Substitutions in a nanobody against a STAS domain-containing protein

The target is a STAS domain-containing protein from Pseudomonadota, or possibly one domain of it: MSQMTVEDANTWHLSGELTFATVSALFAELHQRAQQTWPQTIDLRDVTHTDSAGLALLIELRRQTQNSPLVFRNLPTQMMTLANVHSVQALLI

The starting binder is a nanobody, numbered sequentially rather than by an antibody scheme: EVQLQESGGGLVQAGGSLRLSCAASGSNLNLLHVGWYRQAPGKQREVVAVIIGRSPPDYVDSVKGRFTISRDNAKNTVYLQMNSLKPEDTAVYYCNVISRRSGGQQEWGKGTLVTVSS

Predicted complex (target, then binder):
């Protein structure tokens, strides 16, 4: 399971699984909310599981916000390991 | 609004192949995300394959090496090539897209049935 909640206008929280099973629903929810505006920060402190599909979601979000890049806070260690293996760590920081 | 129509399902013997197509109707679509889901009898719908933005395709483990998702942006069509089919692949297959035109809403096809006999 995964969820996105809005902490305030500048920060959204993701929680639960950020994985192949959840990325499509999460992607939709994020874009529906972002029709108004993207936040400055997405906080990942409560993400419990992630994989390469989750990494792809974050990279795509950074690509879509490159004029005012999203800041990812509390990236899970597993996500950073995956990013390093794929040589895309810089796309997240 | 985006409307989706799947085709290419049918009855096939184990070991066979099928190619599913999903035509997205509308002009100037920008498909931000494309995917295929399936629902076997008595089971929850599960994701089979996705392409997120420009990322490489990703697949559920049970179909890796056998299934290939692709898309033709000029035709606004998403494909699923299914090789080496097994009886456990029997399900209704749904395509799923997210487009900029739909404001980020997931759009679903009506599904196409794939039956794999032993």
């Amino acid at each position: 399971m995964s969820q996105m909640t809005v902490e305030d206008a500048n920060t959204w929280h993701l929680s639960g699984e950020l994985t192949f099973a959840t990325v499509s629903a999460l992607f939709a929810e994020l874009h529906q909310r972002a029709q108004q505006t993207w936040p400055q920060t997405i906080d990942l402190r409560d993400v419990t599981h992630t994989d390469s599909a989750g990494l792809a979601l974050l990279i795509e979000l950074r690509r879509q916000t490159q004029n005012s890049p999203l800041v990812f806070r509390n990236l899970p260690t597993q996500m950073m390991t995956l990013a390093n293996v794929h040589s895309v760590q810089a796309l997240l920081i | 609004e985006v409307q989706l129509q799947e085709s290419g399902g049918g009855l096939v013997q184990a070991g066979g192949s099928l190619r599913l197509s999903c035509a997205a109707s509308g002009s100037n679509l920008n498909l931000l995300h494309v995917g295929w889901y399936r629902q076997a009898p008595g089971k929850q719908r599960e994701v089979v394959a996705v392409i997120i933005g420009r990322s490489p395709p990703d697949y559920v483990d049970s179909v890796k090496g056998r299934f290939t998702i692709s898309r033709d942006n000029a035709k606004n069509t998403v494909y699923l090539q299914m090789n080496s089919l097994k009886p456990e692949d029997t399900a209704v297959y749904y395509c799923n897209v997210i487009s900029r035109r739909s404001g980020g809403q997931q759009e679903w096809g009506k599904g196409t049935l794939v039956t794999v006999s032993s």

All structures and binding effects described here come from calculation, not from experiment.

1. Problem: What does I52Y/G103Q, in the binder's CDR2 and CDR3 loops, do to the starting design? Solution: It is predicted to weaken binding greatly. Binder Ile52 lies against target Val23, Phe27, Leu57 and Glu60, while binder Gly103 only skims the target. The mutant cannot be placed reliably, so its contacts are unknown. A bulky, hydroxyl-bearing tyrosine may fit poorly in that mostly hydrophobic patch, but the two substitutions cannot be separated. The starting design remains the running best.

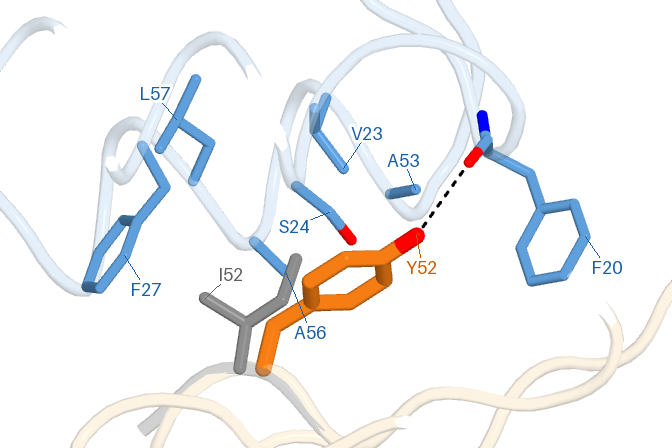
I52Y, with the old side chain in gray, the new in orange, and target residues including Val23, Phe27 and Leu57 in blue. Throughout, dashed lines are the polar contacts of just the one model drawn; some don't hold up in repeat predictions, and the text doesn't count them.

2. Problem: How does the CDR3 mutant I98F/G104P/Q106E fare? Solution: The calculation strongly disfavors it. Binder Ile98 originally touches target Phe27 and Ala28, binder Gln106 also meets Ala28, and binder Gly104 makes little contact. No dependable complex emerges for the mutant. A larger ring could crowd the target helix, proline could restrict the loop, or the added charge could be unwelcome.

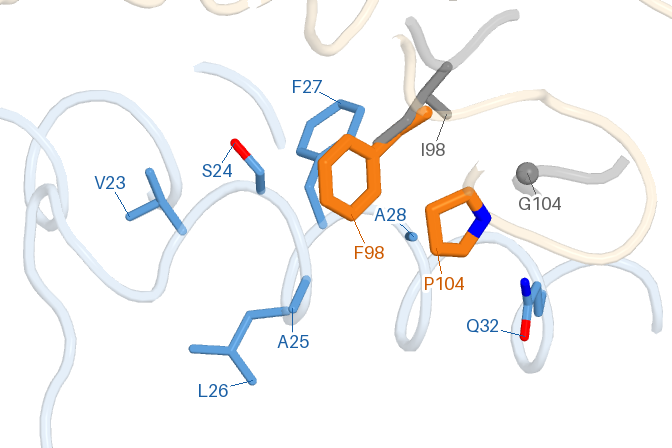
I98F and G104P, overlaid on the earlier design's pose, near target Phe27, Ala28 and Gln32.

3. Problem: What follows from R54Q alone, in CDR2? Solution: Predicted binding is essentially unchanged. Binder Arg54 rests against target Arg63, bringing two positive charges together. Glutamine keeps the packing and removes the like charge, and a backbone hydrogen bond to target Glu60 appears. The contacts do not explain why this brings no gain, and the running best keeps Arg54.

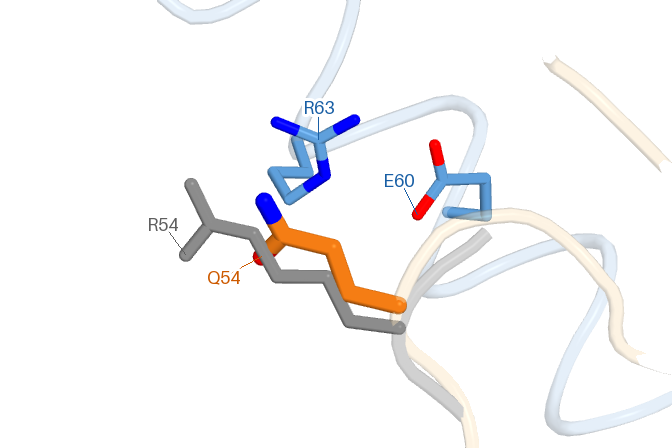
R54Q beside target Glu60 and Arg63.

4. Problem: What is the effect of G53L/D58S, both in CDR2? Solution: The pair is predicted to be very harmful. Binder Gly53 grazes target Glu60, while binder Asp58 lies against target Phe20 and hydrogen-bonds to target Ser52. The mutant's position on the target is uncertain. Perhaps the loop needs glycine's small size or backbone freedom, though the shorter side chain at 58 may contribute.

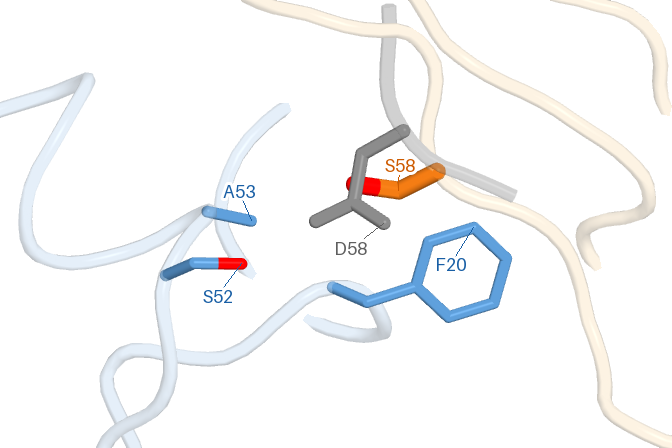
D58S with target Phe20, Ser52 and Ala53.

5. Problem: How does G53S/Q106N, spanning CDR2 and CDR3, compare with the running best? Solution: Binding is predicted to be much weaker. Serine adds a side chain near target Glu60, and asparagine shortens the one that reaches target Ala28. Both changes are chemically modest, and without a trustworthy model of the complex, the contacts cannot explain so large a loss.

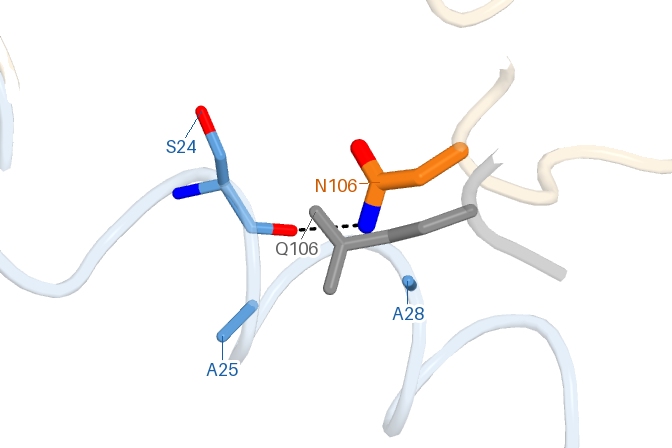
Q106N near target Ser24, Ala25 and Ala28.

6. Problem: What happens with H33L/G53S, in CDR1 and CDR2? Solution: This mutant is disfavored by the calculation. Binder His33 touches target Ser24 and Phe27 and hydrogen-bonds to the serine, whereas Leu33 keeps only the Ser24 packing. Binder Ser53 gains a hydrogen bond to target Glu60. Elsewhere, binder Asn96 replaces Tyr37 as a partner of Ser24, binder Arg100 nears the likewise positive target Arg63, and binder Ile52 loses Phe27. Poorer coverage of that aromatic ring plausibly outweighs the new bonds.

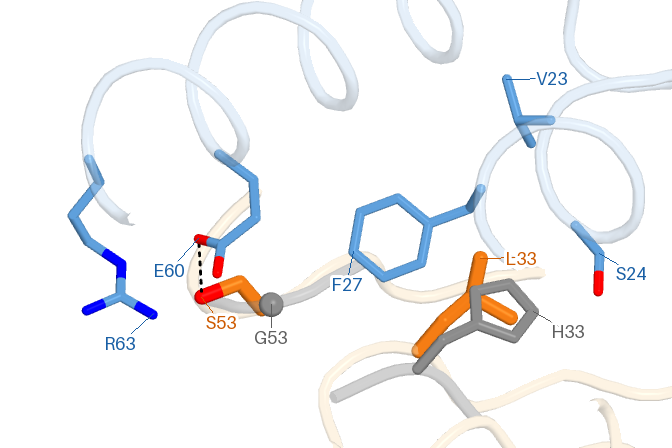
H33L and G53S with target Ser24, Phe27, Glu60 and Arg63.

7. Problem: What does the calculation make of L32Y/I52L, in CDR1 and CDR2? Solution: It predicts a large loss of binding. Binder Leu32 normally meets target Phe27 and His31, so both substitutions alter neighbors of Phe27. The mutant finds no convincing placement. Tyrosine may be too bulky at 32, or position 52 may depend on isoleucine's particular branching.

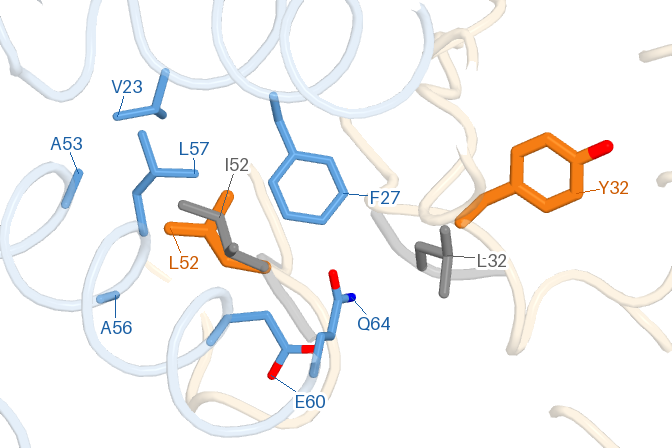
I52L and L32Y, overlaid on the earlier design's pose, with target Val23, Phe27, Leu57 and Gln64.

8. Problem: Where does H33T/G104N, in CDR1 and CDR3, leave the design? Solution: It is heavily disfavored by the calculation. Threonine removes the ring that lies against target Ser24 and Phe27, while asparagine adds a short polar group near target His31 and Gln32. The new contacts cannot be established, but both mutants lacking a ring at 33 fare poorly, suggesting that its flat surface matters.

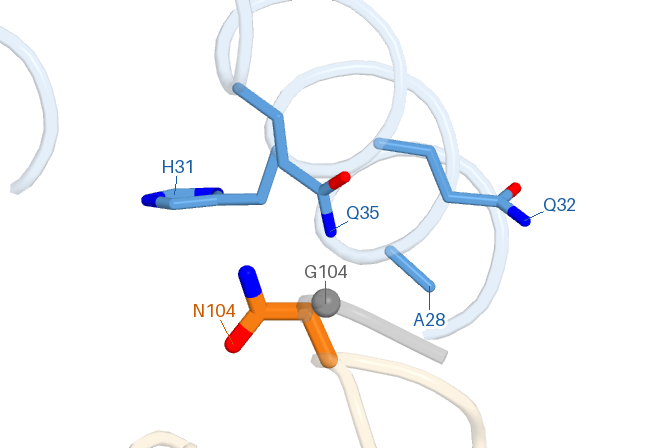
G104N beside target Ala28, His31, Gln32 and Gln35.

9. Problem: How does Y59A/I98T, in CDR2 and CDR3, affect the interaction? Solution: It is predicted to weaken binding. Binder position 59 scarcely reaches target Phe20 before or after. Binder Thr98 keeps isoleucine's contact with target Ala28 but loses Phe27, although binder Ile52 picks up target Ala53. Lost hydrophobic packing on Phe27 is a likely cause, though neither substitution is tested alone.

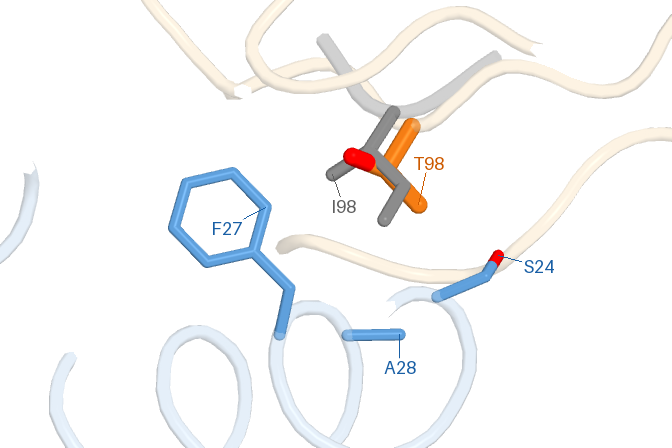
I98T with target Ser24, Phe27 and Ala28.

10. Problem: What comes of D58N, which swaps an acid for its amide in CDR2? Solution: It is predicted to be harmless, with no clear benefit. Like aspartate, binder Asn58 touches target Phe20 and hydrogen-bonds to target Ser52, and it also meets target Ala53. A negative charge therefore seems unnecessary here. The starting design is still the running best.

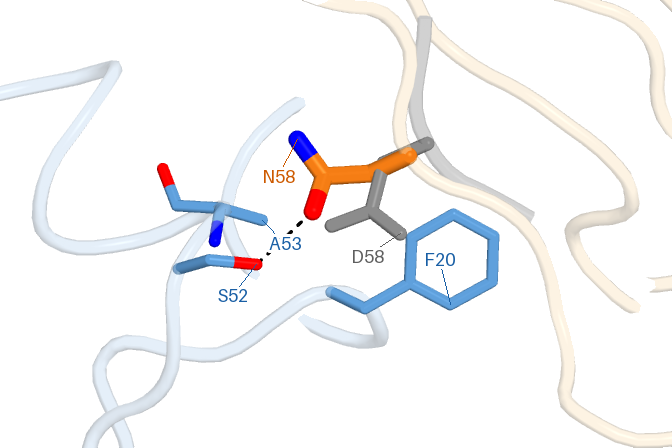
D58N beside target Phe20, Ser52 and Ala53.

11. Problem: What about D58I/N96Y/Q105T, across CDR2 and CDR3? Solution: The calculation strongly disfavors the combination. Isoleucine's side chain cannot hydrogen-bond to target Ser52, tyrosine adds bulk where binder Asn96 just reaches target Ser24, and threonine shortens the residue lying against target Gln32. No reliable bound structure is available to distinguish these possible causes.

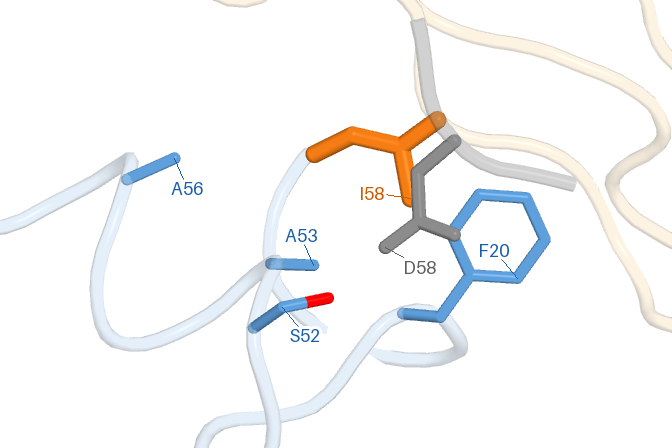
D58I with target Phe20, Ser52, Ala53 and Ala56.

12. Problem: How does G104Y, in CDR3, fare by itself? Solution: It is predicted to strengthen binding. Where glycine only brushes the target helix, binder Tyr104 lies against target His31, Gln32 and Gln35 and makes a backbone hydrogen bond with Gln32. The ring probably helps by covering previously underused surface. Here the credit belongs to a single substitution, and the mutant becomes the running best.

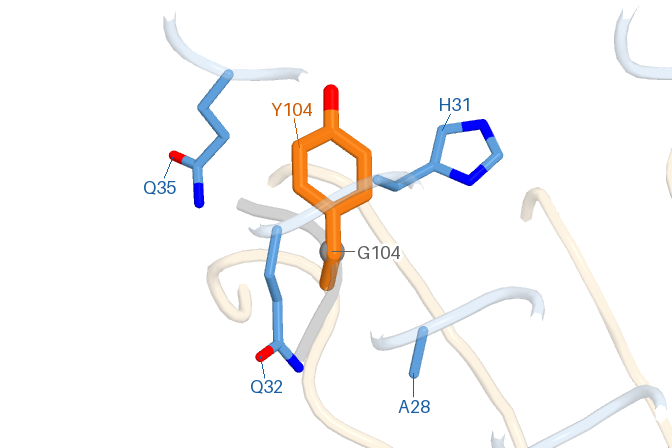
G104Y alongside target Ala28, His31, Gln32 and Gln35.

13. Problem: With Tyr104 in place, what does the CDR2 pair D58E/Y59E do? Solution: It is favored by the calculation. Binder Glu58 keeps the contact with target Phe20 and the hydrogen bond to target Ser52, trading a bond to the target's Ala53 backbone for packing against Ser52. Binder Glu59, like tyrosine, hardly meets Phe20. Meanwhile, binder His33 reaches target Val23, and binder Ser55 hydrogen-bonds to the backbone of target Ala56. The gain may reflect a small resettling of the interface. Both substitutions join the running best.

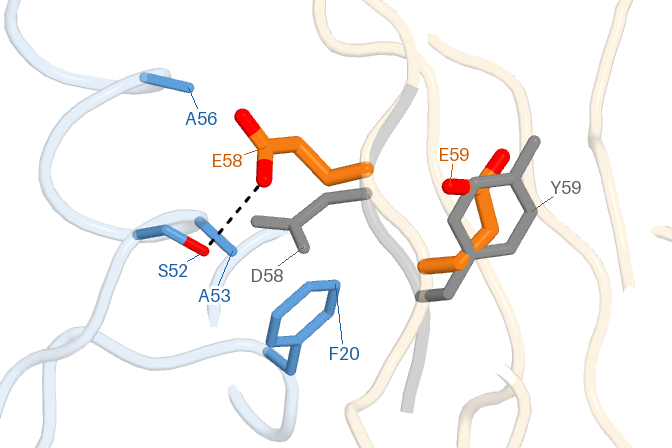
D58E and Y59E near target Phe20, Ser52, Ala53 and Ala56.

14. Problem: What results from L32W/E58V/N96F, with one substitution in each CDR? Solution: Predicted binding falls sharply. Binder Trp32 keeps target Phe27 and adds Gln64, and binder Phe96 now presses on target Ser24. Binder Val58 touches target Phe20 and Ala53 but loses the Ser52 hydrogen bond. Binder Ile52, Tyr104 and Gln106 also lose target Ala53, Gln35 and Ser24, respectively. Such scattered losses suggest that the larger rings shift the binder.

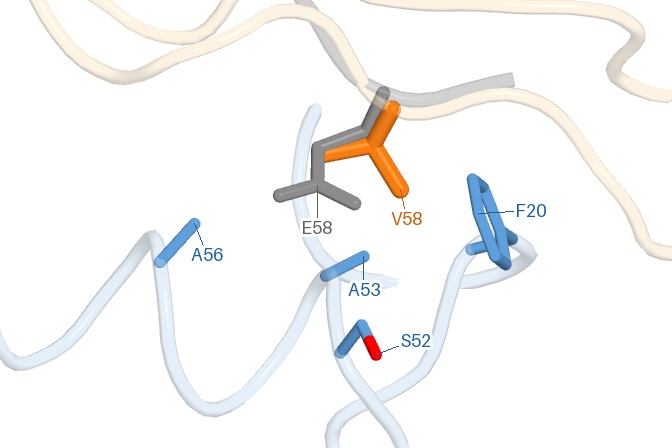
E58V with target Phe20, Ser52, Ala53 and Ala56.

15. Problem: How does L32I/H33F/S55T, in CDR1 and CDR2, compare? Solution: The set is predicted to be helpful. Binder Ile32 keeps target Phe27 and regains His31, which Leu32 no longer reaches in the running best. Binder Phe33 still covers target Ser24 and Phe27, though not Val23. Hydrogen bonds to Ser24 pass from binder His33 and Tyr37 to binder Asn96 and Gln106, the latter also touching target Ala25. Binder Thr55 exchanges serine's hydrogen bond for packing on target Ala56, Ile59 and Glu60. Broader packing, with Ser24 still partnered, may explain the gain. All three are carried forward.

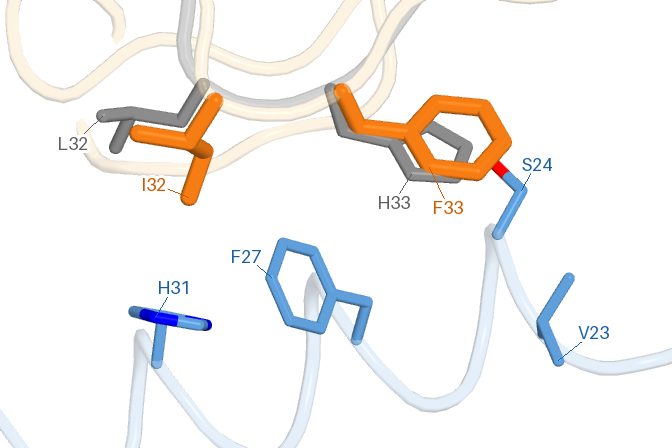
H33F and L32I beside target Val23, Ser24, Phe27 and His31.

16. Problem: What is the effect of V50L/E58D/G103Y, in CDR2 and CDR3? Solution: The calculation is roughly indifferent. Binder Leu50 retains target Phe20 and gains Ala53 as binder Ile52 loses it, so these changes may cancel. Binder Asp58 preserves glutamate's contacts, and binder Tyr103, like glycine, only skims target Gln32 and Gln35. An added ring apparently offers little where it cannot pack. The running best stands.

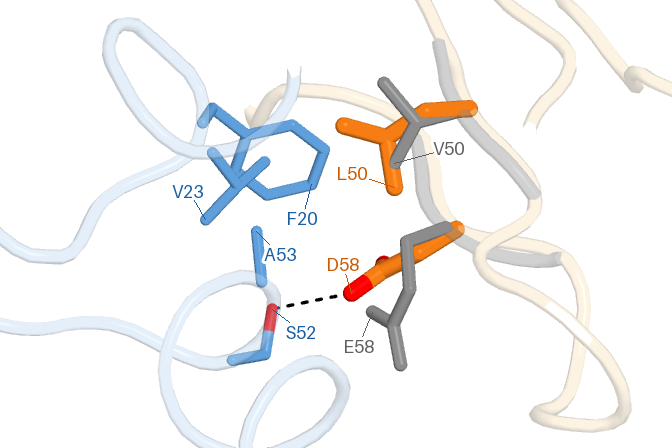
E58D and V50L with target Phe20, Val23, Ser52 and Ala53.

17. Problem: What happens with I32Q/E58G/Y104F, spread over the three CDRs? Solution: Predicted binding stays about level. Binder Gln32 keeps target Phe27 but loses His31, while binder Gly58 gives up the hydrogen bond to target Ser52 and most contact with target Phe20. Binder Phe104 reproduces tyrosine's contacts, suggesting that the hydroxyl is dispensable. Binder Phe33 gains target Val23, but the contacts do not fully explain why the losses are tolerated. These substitutions are not kept.

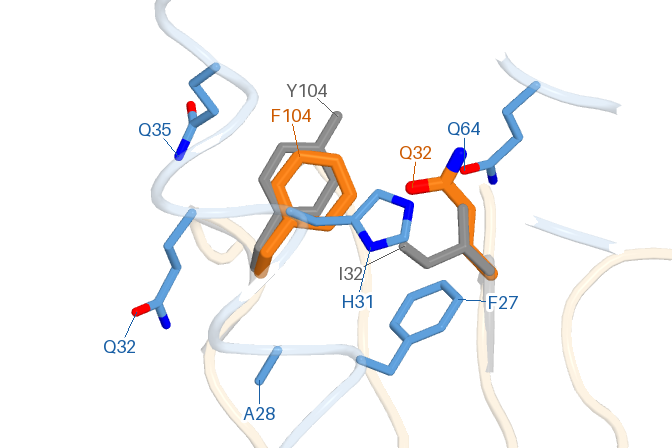
Y104F and I32Q near target Phe27, His31, Gln32 and Gln35.

The overall best is mutant 15, which carries L32I/H33F/S55T/D58E/Y59E/G104Y. The calculation favors it far above the starting design and models its interface with confidence.

Its sequence is: EVQLQESGGGLVQAGGSLRLSCAASGSNLNLIFVGWYRQAPGKQREVVAVIIGRTPPEEVDSVKGRFTISRDNAKNTVYLQMNSLKPEDTAVYYCNVISRRSGYQQEWGKGTLVTVSS

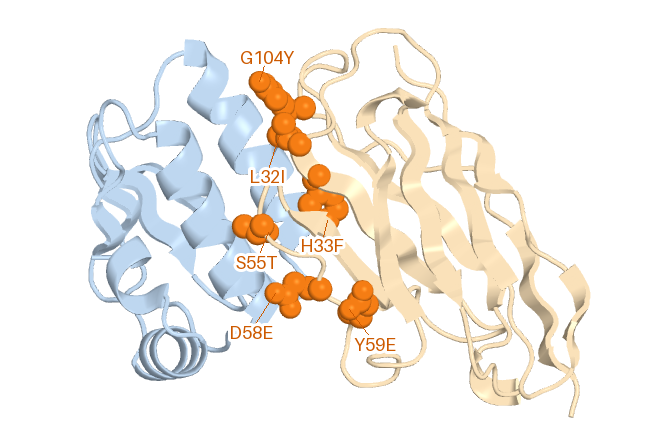
The whole final complex, with the target in pale blue, the binder in pale orange, and side chains that differ from the start as orange spheres.

The predictions favor a binder that surrounds target Phe27 with closely fitting hydrophobic side chains: a medium-sized residue at 32, a ring at 33, and isoleucines at 52 and 98. Binder Val47, Val50, Glu58 and Val60 cover target Phe20, while binder Thr55 extends the packing to target Ala56, Ile59 and Glu60. The clearest single gain is an aromatic ring at binder position 104, against target His31 and Gln35.

Among polar contacts, every favored design gives target Ser24 hydrogen-bond partners, ultimately binder Asn96 and Gln106. At binder position 58, glutamate, aspartate and asparagine can all bond to target Ser52, although one neutral mutant does without that bond.

The predictions disfavor mutants that replace binder Ile52, Gly53 or Ile98, remove the ring at 33, put large aromatics at 32, or combine an aromatic at 96 with a branched hydrophobic residue at 58. These warnings all come from combined substitutions, so individual blame is uncertain. Overall, the calculation rewards preserving the fit around target Phe27 while adding packing at the edges of the interface.